# Mutating a minibinder against sporulation protein YabP

The binder covered a surface of YabP, a sporulation protein from Eubacteriales, made of two stretches of β-strand and their neighbouring loops. Valine, leucine and phenylalanine side chains lie there among polar and charged ones.

Target sequence: MSEKEERIHKVIMEDRKLLRITGVRKVSSFDTKEIVLDTVKGGLVIKGQDLGVQNLNLENSELEIEGQVDILSYLTGRSKESSGRGVWERVFK

Starting binder, 91 residues: EEEEEEEEEEEEILDVTIEARRGGVPTRRRRTVRSAAQLKAVLRRYSSQGPDRLSIIIRRGNRERQLTLPPSDDEAFEILLKMVDQFARRQ

Structure prediction before any mutation:
């Protein structure tokens, strides 16, 4: 089943050790403590320990991440520090 | 004969299957490399040949990773190389 428009963005996590994500457009940054993705529903930051990629298929917009998952955070909406910056919300306009 | 490369240093041996598609025709090869550096050099050679698609499966022991790239995406290829490095470091 080949789907070009990335049907649905899903995030499925098992035991905080395996993370299956669909709707992935690209991997913007990759490190053992932080992975930054561009998804059809916005930027997604995954923070954790010993993070690695078990399966990556950019043709199918799929990614499987292994490791210990601590935080999942979308790069939209509320400011995360300092003082309420709405910059991310403006990016999509 | 030839396998005099048995080094004293215990390098992690990686079993790699590489599928490169050119003009819609896939070619698969399975080979062994002794380090992430060797694997990256091999992948750079495949990339320089201009494939339409590059797919690899990297195995070590019971661990396996599969990565598939669309053609001609230099940024994705650099991410692939980082993933290879991480796989080799992770026991």

In the starting model, the binder's fourth strand paired with the target backbone at Q54, L56 and L58. Its second helix lay against target V27, F30, V53 and L56, while salt bridges reached target K26, D50, E59 and E66.

All structures and changes in binding described here were computed, not measured. Each variant was built on the working design, the best one up to that point, and compared with it. Mutations always refer to the binder.

## K82N + M83F

K82N + M83F, both in the second helix, was predicted to bind worse and was dropped. K82 had only grazed target F30, whereas M83 had packed against target V27, F30, V53 and L56. The variant had no reliable pose. A rigid ring may fit that hydrophobic patch less well than flexible methionine, but neither mutation was tested alone.

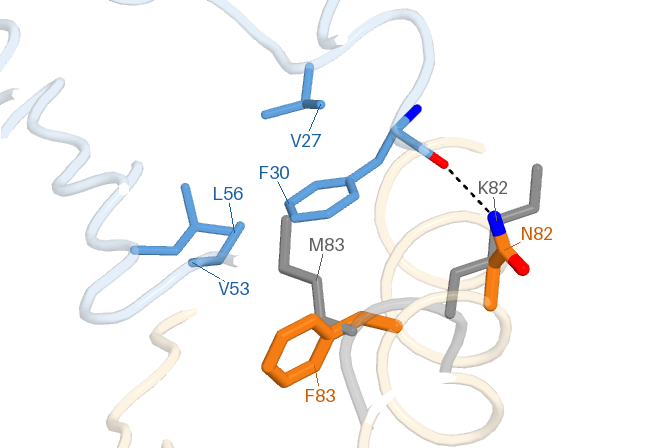
M83F and K82N near target V27, F30, V53 and L56, with old side chains in gray, new ones in orange and target residues in blue. Each close-up shows one of several predicted models, with close polar atoms joined by dashes; the discussion ignores those that don't recur across predictions.

## I79V

I79V, in the same helix, was predicted to be tolerated, with no clear gain, so the working design kept isoleucine. Both side chains packed against target V27, suggesting that this contact did not need isoleucine's extra carbon.

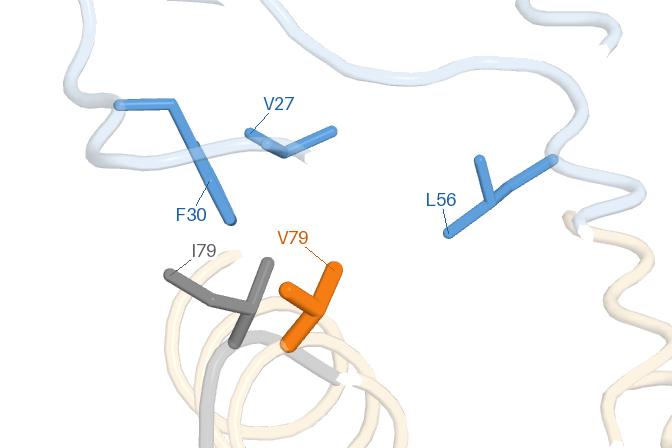
I79V beside target V27, F30 and L56.

## R65Q + M83R

The predicted effect of R65Q + M83R was strongly negative, and the pair was discarded. R65, in the fourth strand, had hydrogen-bonded to the backbone of target V53, packed on V53 and Q54, and formed a salt bridge with target E66. The variant could not be placed with confidence. Putting a charge into the hydrophobic patch around binder position 83 is a plausible cause, although R65 changed too.

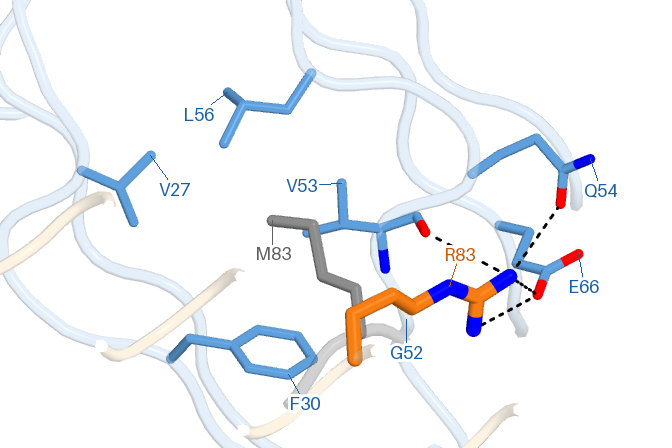
M83R with target V27, F30, G52, V53, Q54, L56 and E66.

## R65E

R65E on its own was predicted to weaken binding and was not kept. No dependable pose emerged. Glutamate cannot donate a side-chain hydrogen bond to the backbone of target V53, and it would bring a negative charge near target E66, where arginine had formed a salt bridge. Either could explain the result.

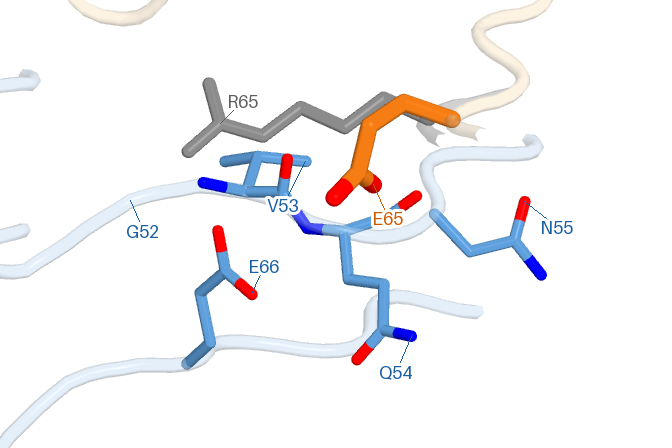
R65E, with the variant laid onto the earlier design's pose, near target V53, Q54 and E66.

## I79A + Q86K

The calculation disfavored the helix mutations I79A + Q86K, leaving the working design unchanged. I79 had rested on target V27, while Q86 had packed on target F30 and hydrogen-bonded to the backbone of L51. Alanine offers less packing surface and lysine replaces an amide with a charge, but the variant's pose was uncertain and their effects could not be separated.

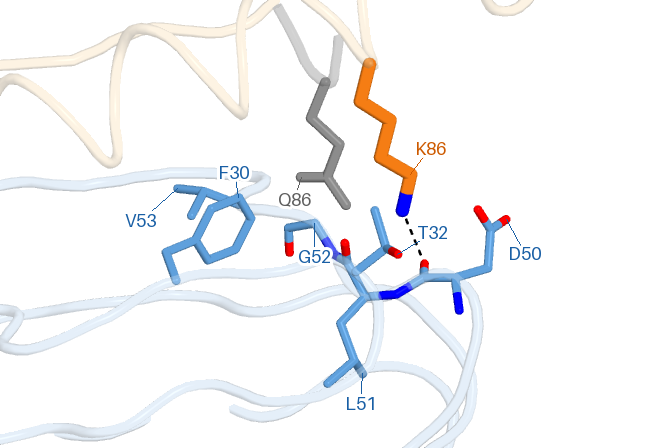
Q86K near target F30, D50 and L51.

## T68L + R90N

T68L + R90N was predicted to be damaging and was set aside. T68, in the fourth strand, had made backbone hydrogen bonds with target L56 and L58 and packed on N57. R90, in the loop after the second helix, had paired with target D50. No convincing pose was found. Leucine lacks threonine's hydroxyl and strand-favoring β-branch, and asparagine cannot form a salt bridge, so either may have contributed.

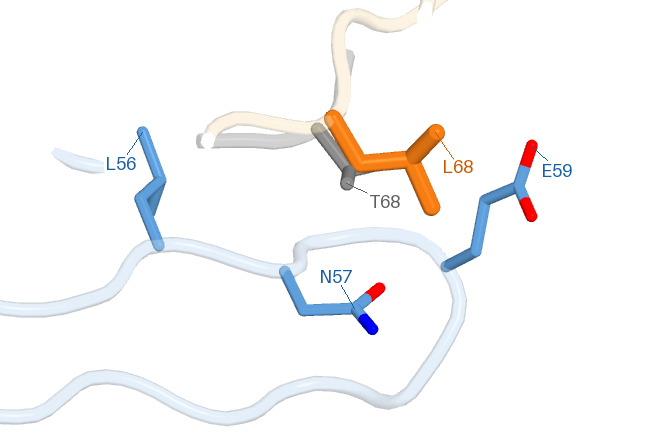
T68L beside target L56, N57 and E59.

## E75D

E75D, in the second helix, left predicted binding about the same and was not adopted. The shorter aspartate made no lasting target contact, giving up the salt bridge to target K26. The bridge from binder R90 to target D50 also disappeared. Both probably contributed little, as is common for charge pairs exposed to water.

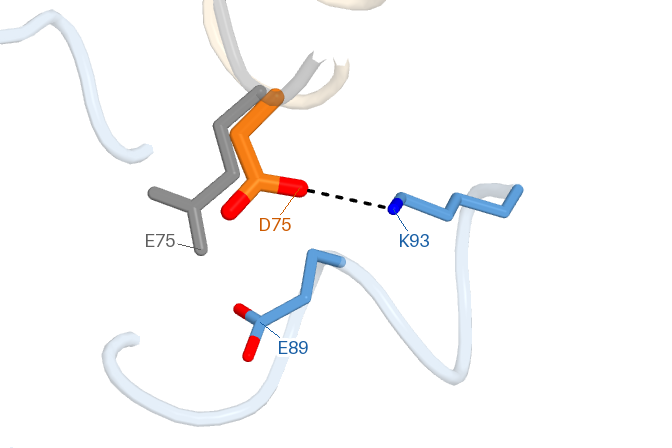
E75D, with the old binder laid onto the new pose and target E89 and K93 drawn.

## R90H

R90H was also predicted to be tolerated without benefit, and arginine stayed. Histidine lost the salt bridge to target D50 and found no steady partner. Elsewhere, binder R63 gained a bridge to target E66, so the neutral outcome could reflect compensation or a dispensable original contact.

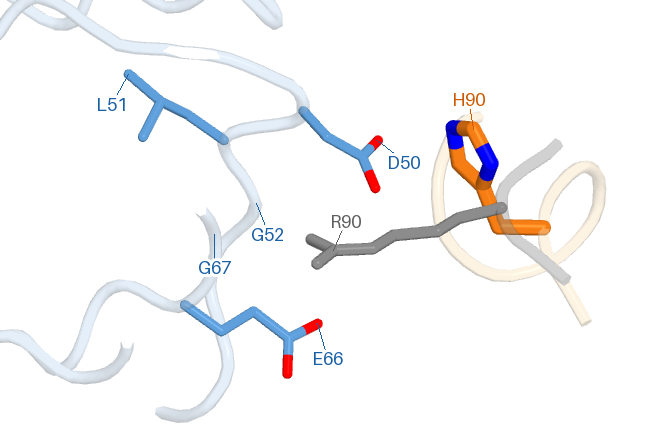
R90H near target D50, L51 and E66.

## R65W + I79Y

R65W + I79Y was predicted to bind worse and went no further. Aromatic rings replaced the arginine that had engaged target V53, Q54 and E66 and the isoleucine that had touched target V27. Crowding at either site is conceivable, but the model gave no trustworthy pose in which to check.

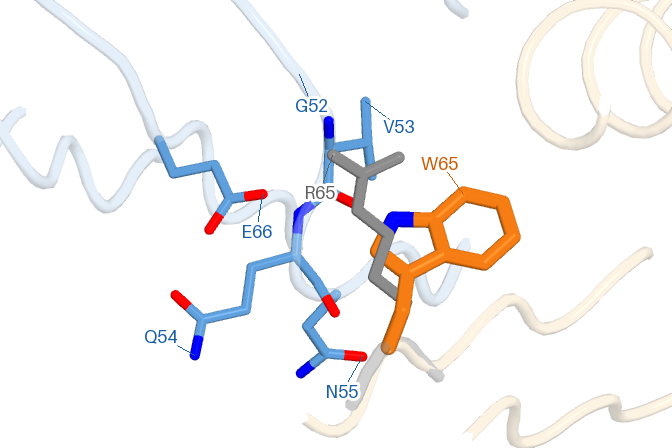
R65W, with the variant laid onto the earlier design's pose, near target V53, Q54 and E66.

## A76Q

A76Q, in the second helix, was predicted to strengthen binding greatly, and it became the working design. Alanine had scarcely reached target L58. Glutamine packed against target K26 and L58 and hydrogen-bonded to the backbone of V27. Its length apparently filled unused space, while its amide satisfied an available backbone group.

Binder P70 also gained packing on target E59. The salt bridge from binder E75 to target K26 was lost, consistent with its earlier appearing dispensable.

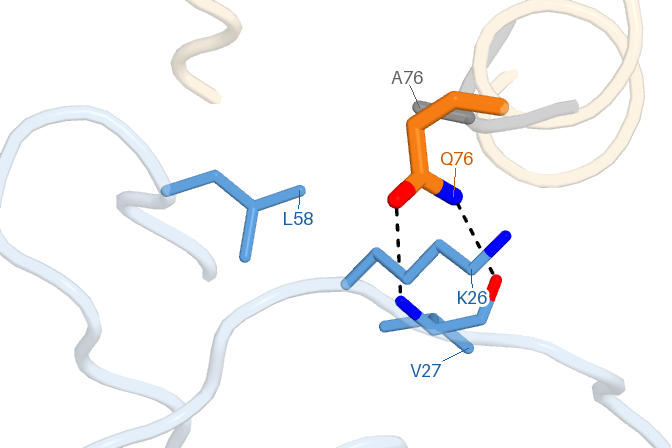
A76Q, with the old binder laid onto the new pose, beside target K26, V27 and L58.

## Q66E + I79E

The predicted effect of Q66E + I79E was neutral, and neither mutation was carried forward. Binder position 66, in the fourth strand, kept its backbone pairing with target L56 and added pairing with Q54. At position 79, packing on target V27 and S28 gave way to packing on S28 and S29 and a hydrogen bond to the F30 backbone. Binder Q86 lost its bond to target L51. Gains and losses may have balanced, with position 79 apparently able to use polar contacts as well as hydrophobic ones.

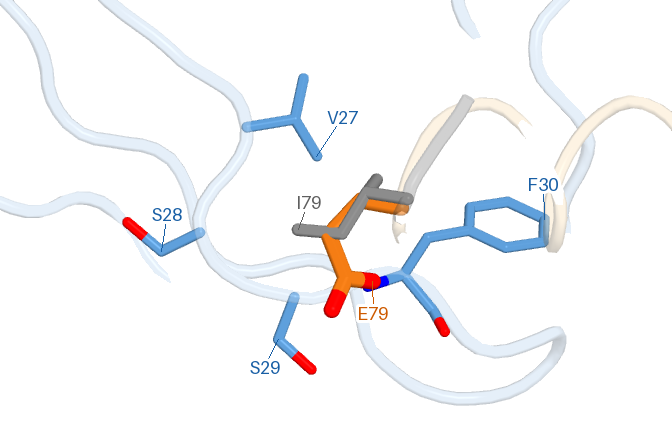
I79E beside target V27, S28, S29 and F30.

## E75L

E75L was predicted to make little difference and was left out. Glutamate by now only brushed target K26 and S28, and leucine made no persistent contact. A hydrophobic side chain seemed to have nothing to gain at this edge of the interface.

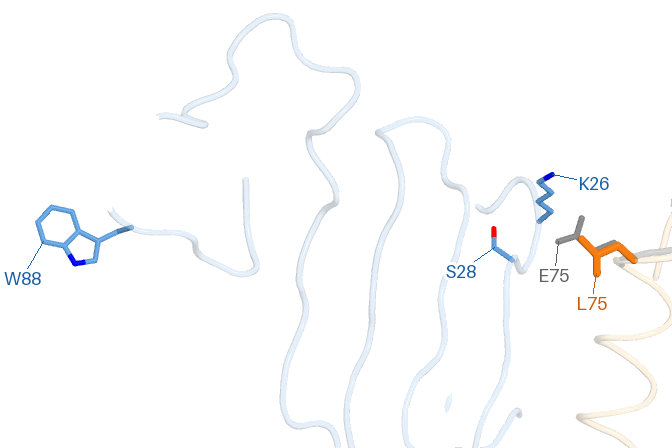
E75L with target K26, S28 and W88.

## T68A

T68A was predicted to be severely damaging, so threonine was retained. Alanine preserved the backbone bonds to target L56 and L58 and the packing on N57, though binder P70 lost its contact with target E59. These contacts hardly explain so large an effect. One inference is that β-branched threonine holds the pairing strand in shape better than alanine, which would also fit the earlier result with leucine.

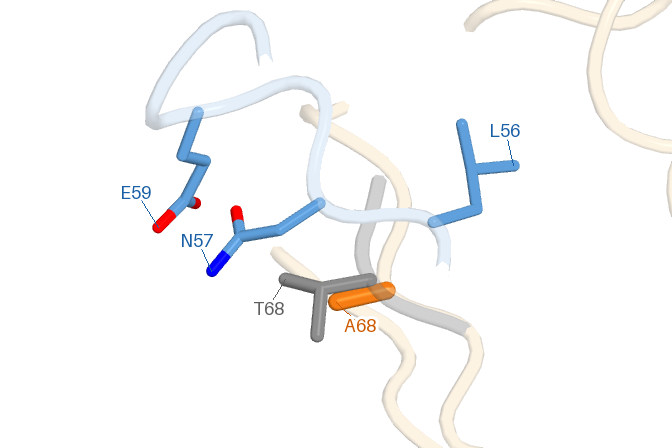
T68A beside target L56, N57 and E59.

## R65Q + K82L

R65Q + K82L was predicted to be advantageous and became the working design, alongside A76Q. Q65 kept the hydrogen bond to the backbone of target V53 but gave up arginine's packing and its salt bridge to target E66. L82 only skimmed target F30, on which lysine had been packing. Binder I79 gained contact with target S29, while P70 lost target E59 and Q86 lost its bond to target L51.

The contacts do not account for the gain, and neither mutation can be credited alone. The result did suggest that position 65 can do without a positive charge, and that M83R was the likelier problem in R65Q + M83R.

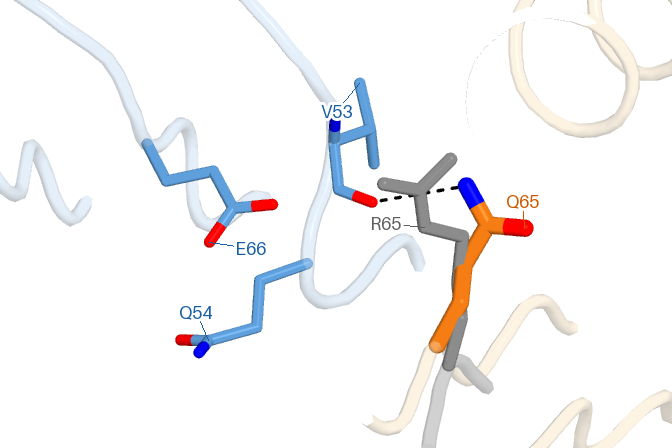
R65Q near target V53, Q54 and E66.

## Q86N

The calculation neither favored nor disfavored Q86N, and glutamine remained. The shorter amide still packed on target F30, which probably explains the tolerance. Binder R90 gained a hydrogen bond to the backbone of target D50 without a clear predicted benefit.

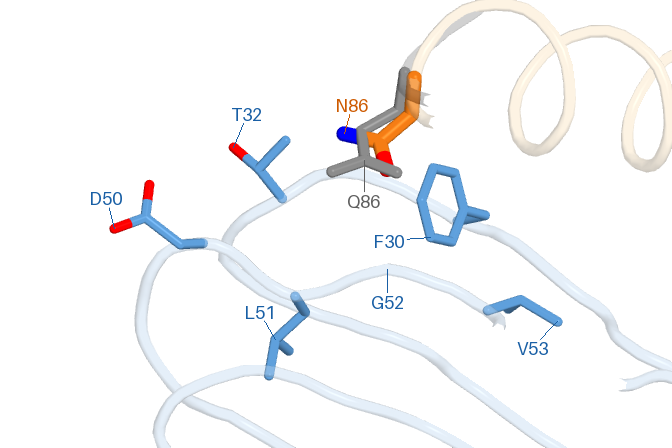
Q86N near target F30, D50 and L51.

## E64V + Q66R

E64V + Q66R, both in the fourth strand, was predicted to bind about as well as the working design and was not taken up. Either residue at position 64 made only glancing contact with target Q54. R66 kept the backbone hydrogen bonds to target Q54 and L56, which use atoms common to glutamine and arginine.

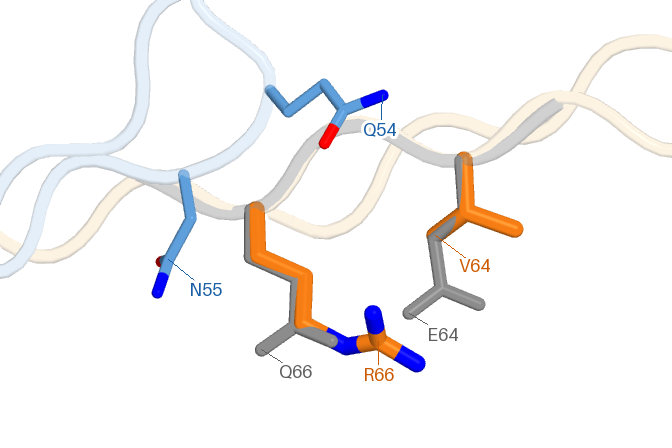
Q66R and E64V, with the old binder laid onto the new pose, beside target Q54 and N55.

## Q66R + I79V

Q66R + I79V had no appreciable predicted effect, and the working design stood. The backbone pairing with target Q54 and L56 again survived. Valine kept isoleucine's packing on target V27 and S29 but lost S28, apparently a minor contact.

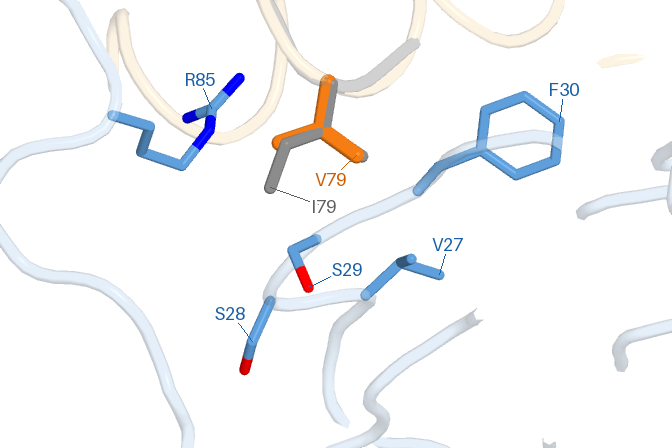
I79V, with the old binder laid onto the new pose, near target V27, S28, S29 and F30.

## R53Y

R53Y, in the third strand, was predicted to weaken binding and was rejected. Arginine had both packed against target E59 and formed a salt bridge with it, whereas tyrosine kept only the packing. Unlike the charge pairs at binder positions 75 and 90, this one appeared to matter.

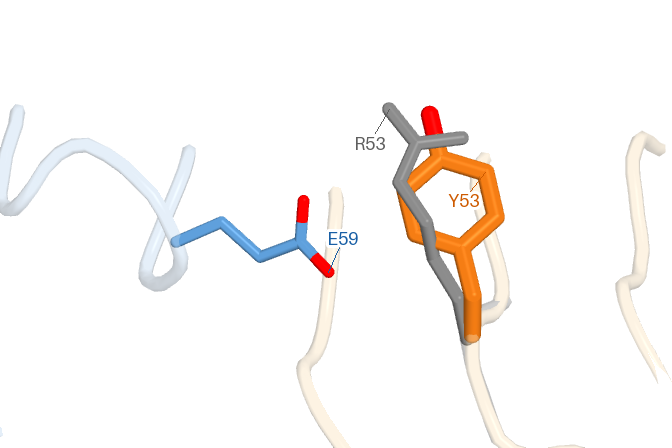
R53Y beside target E59.

## I79V on the updated design

I79V alone was predicted to be tolerated in this background too, with no advantage that warranted keeping it. Valine packed on target V27 and S29 and no longer touched S28. This supported the inference that the S28 contact added little.

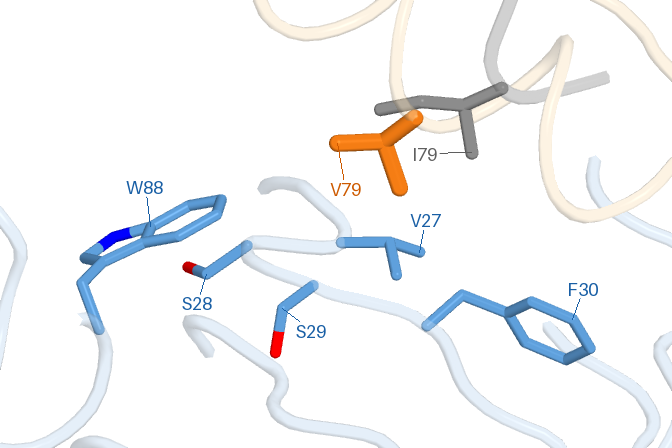
I79V near target V27, S28, S29 and F30.

## The final design and what the target wants

The best design overall carried R65Q + A76Q + K82L. It was predicted to bind far better than the starting binder, and its interface was modelled with confidence.

Final sequence: EEEEEEEEEEEEILDVTIEARRGGVPTRRRRTVRSAAQLKAVLRRYSSQGPDRLSIIIRRGNREQQLTLPPSDDEQFEILLLMVDQFARRQ

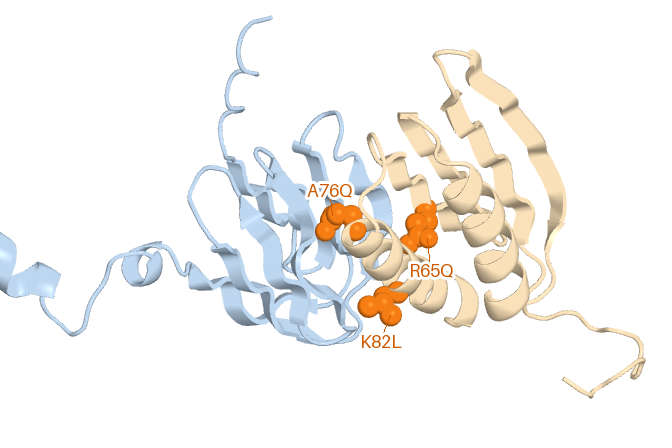
The final complex, with the target in pale blue, the binder in pale orange and side chains that differ from the start as orange spheres.

The predictions favor a binder that pairs a strand with the target backbone at Q54, L56 and L58 and lays a helix over target V27, F30 and V53. On the strand, threonine is preferred at binder position 68, while L67 and L69 pack on target L56 and L58. Position 66 works through its backbone and accepted neutral, acidic and basic side chains. Position 65 suits glutamine or arginine, both able to hydrogen-bond to the V53 backbone. A positive side chain at binder position 53, facing target E59, is also favored.

On the helix, the clearest predicted gain came from glutamine at position 76, long enough to pack on target K26 and L58 and bond to the V27 backbone. Methionine is the safest choice at position 83, against the hydrophobic patch, although it was only ever replaced in pairs. Position 79 accepted medium-sized side chains, and position 86 either amide. Leucine at 82 has support only together with Q65. Positions 75 and 90 appear permissive, and R90 ended up bridging to target E66 instead of D50.

The calculations argue against alanine at binder position 68, glutamate at 65 and tyrosine at 53. With less certainty, because these came in pairs, they also discourage arginine or phenylalanine at 83, leucine at 68, tryptophan at 65, alanine or tyrosine at 79, and lysine at 86.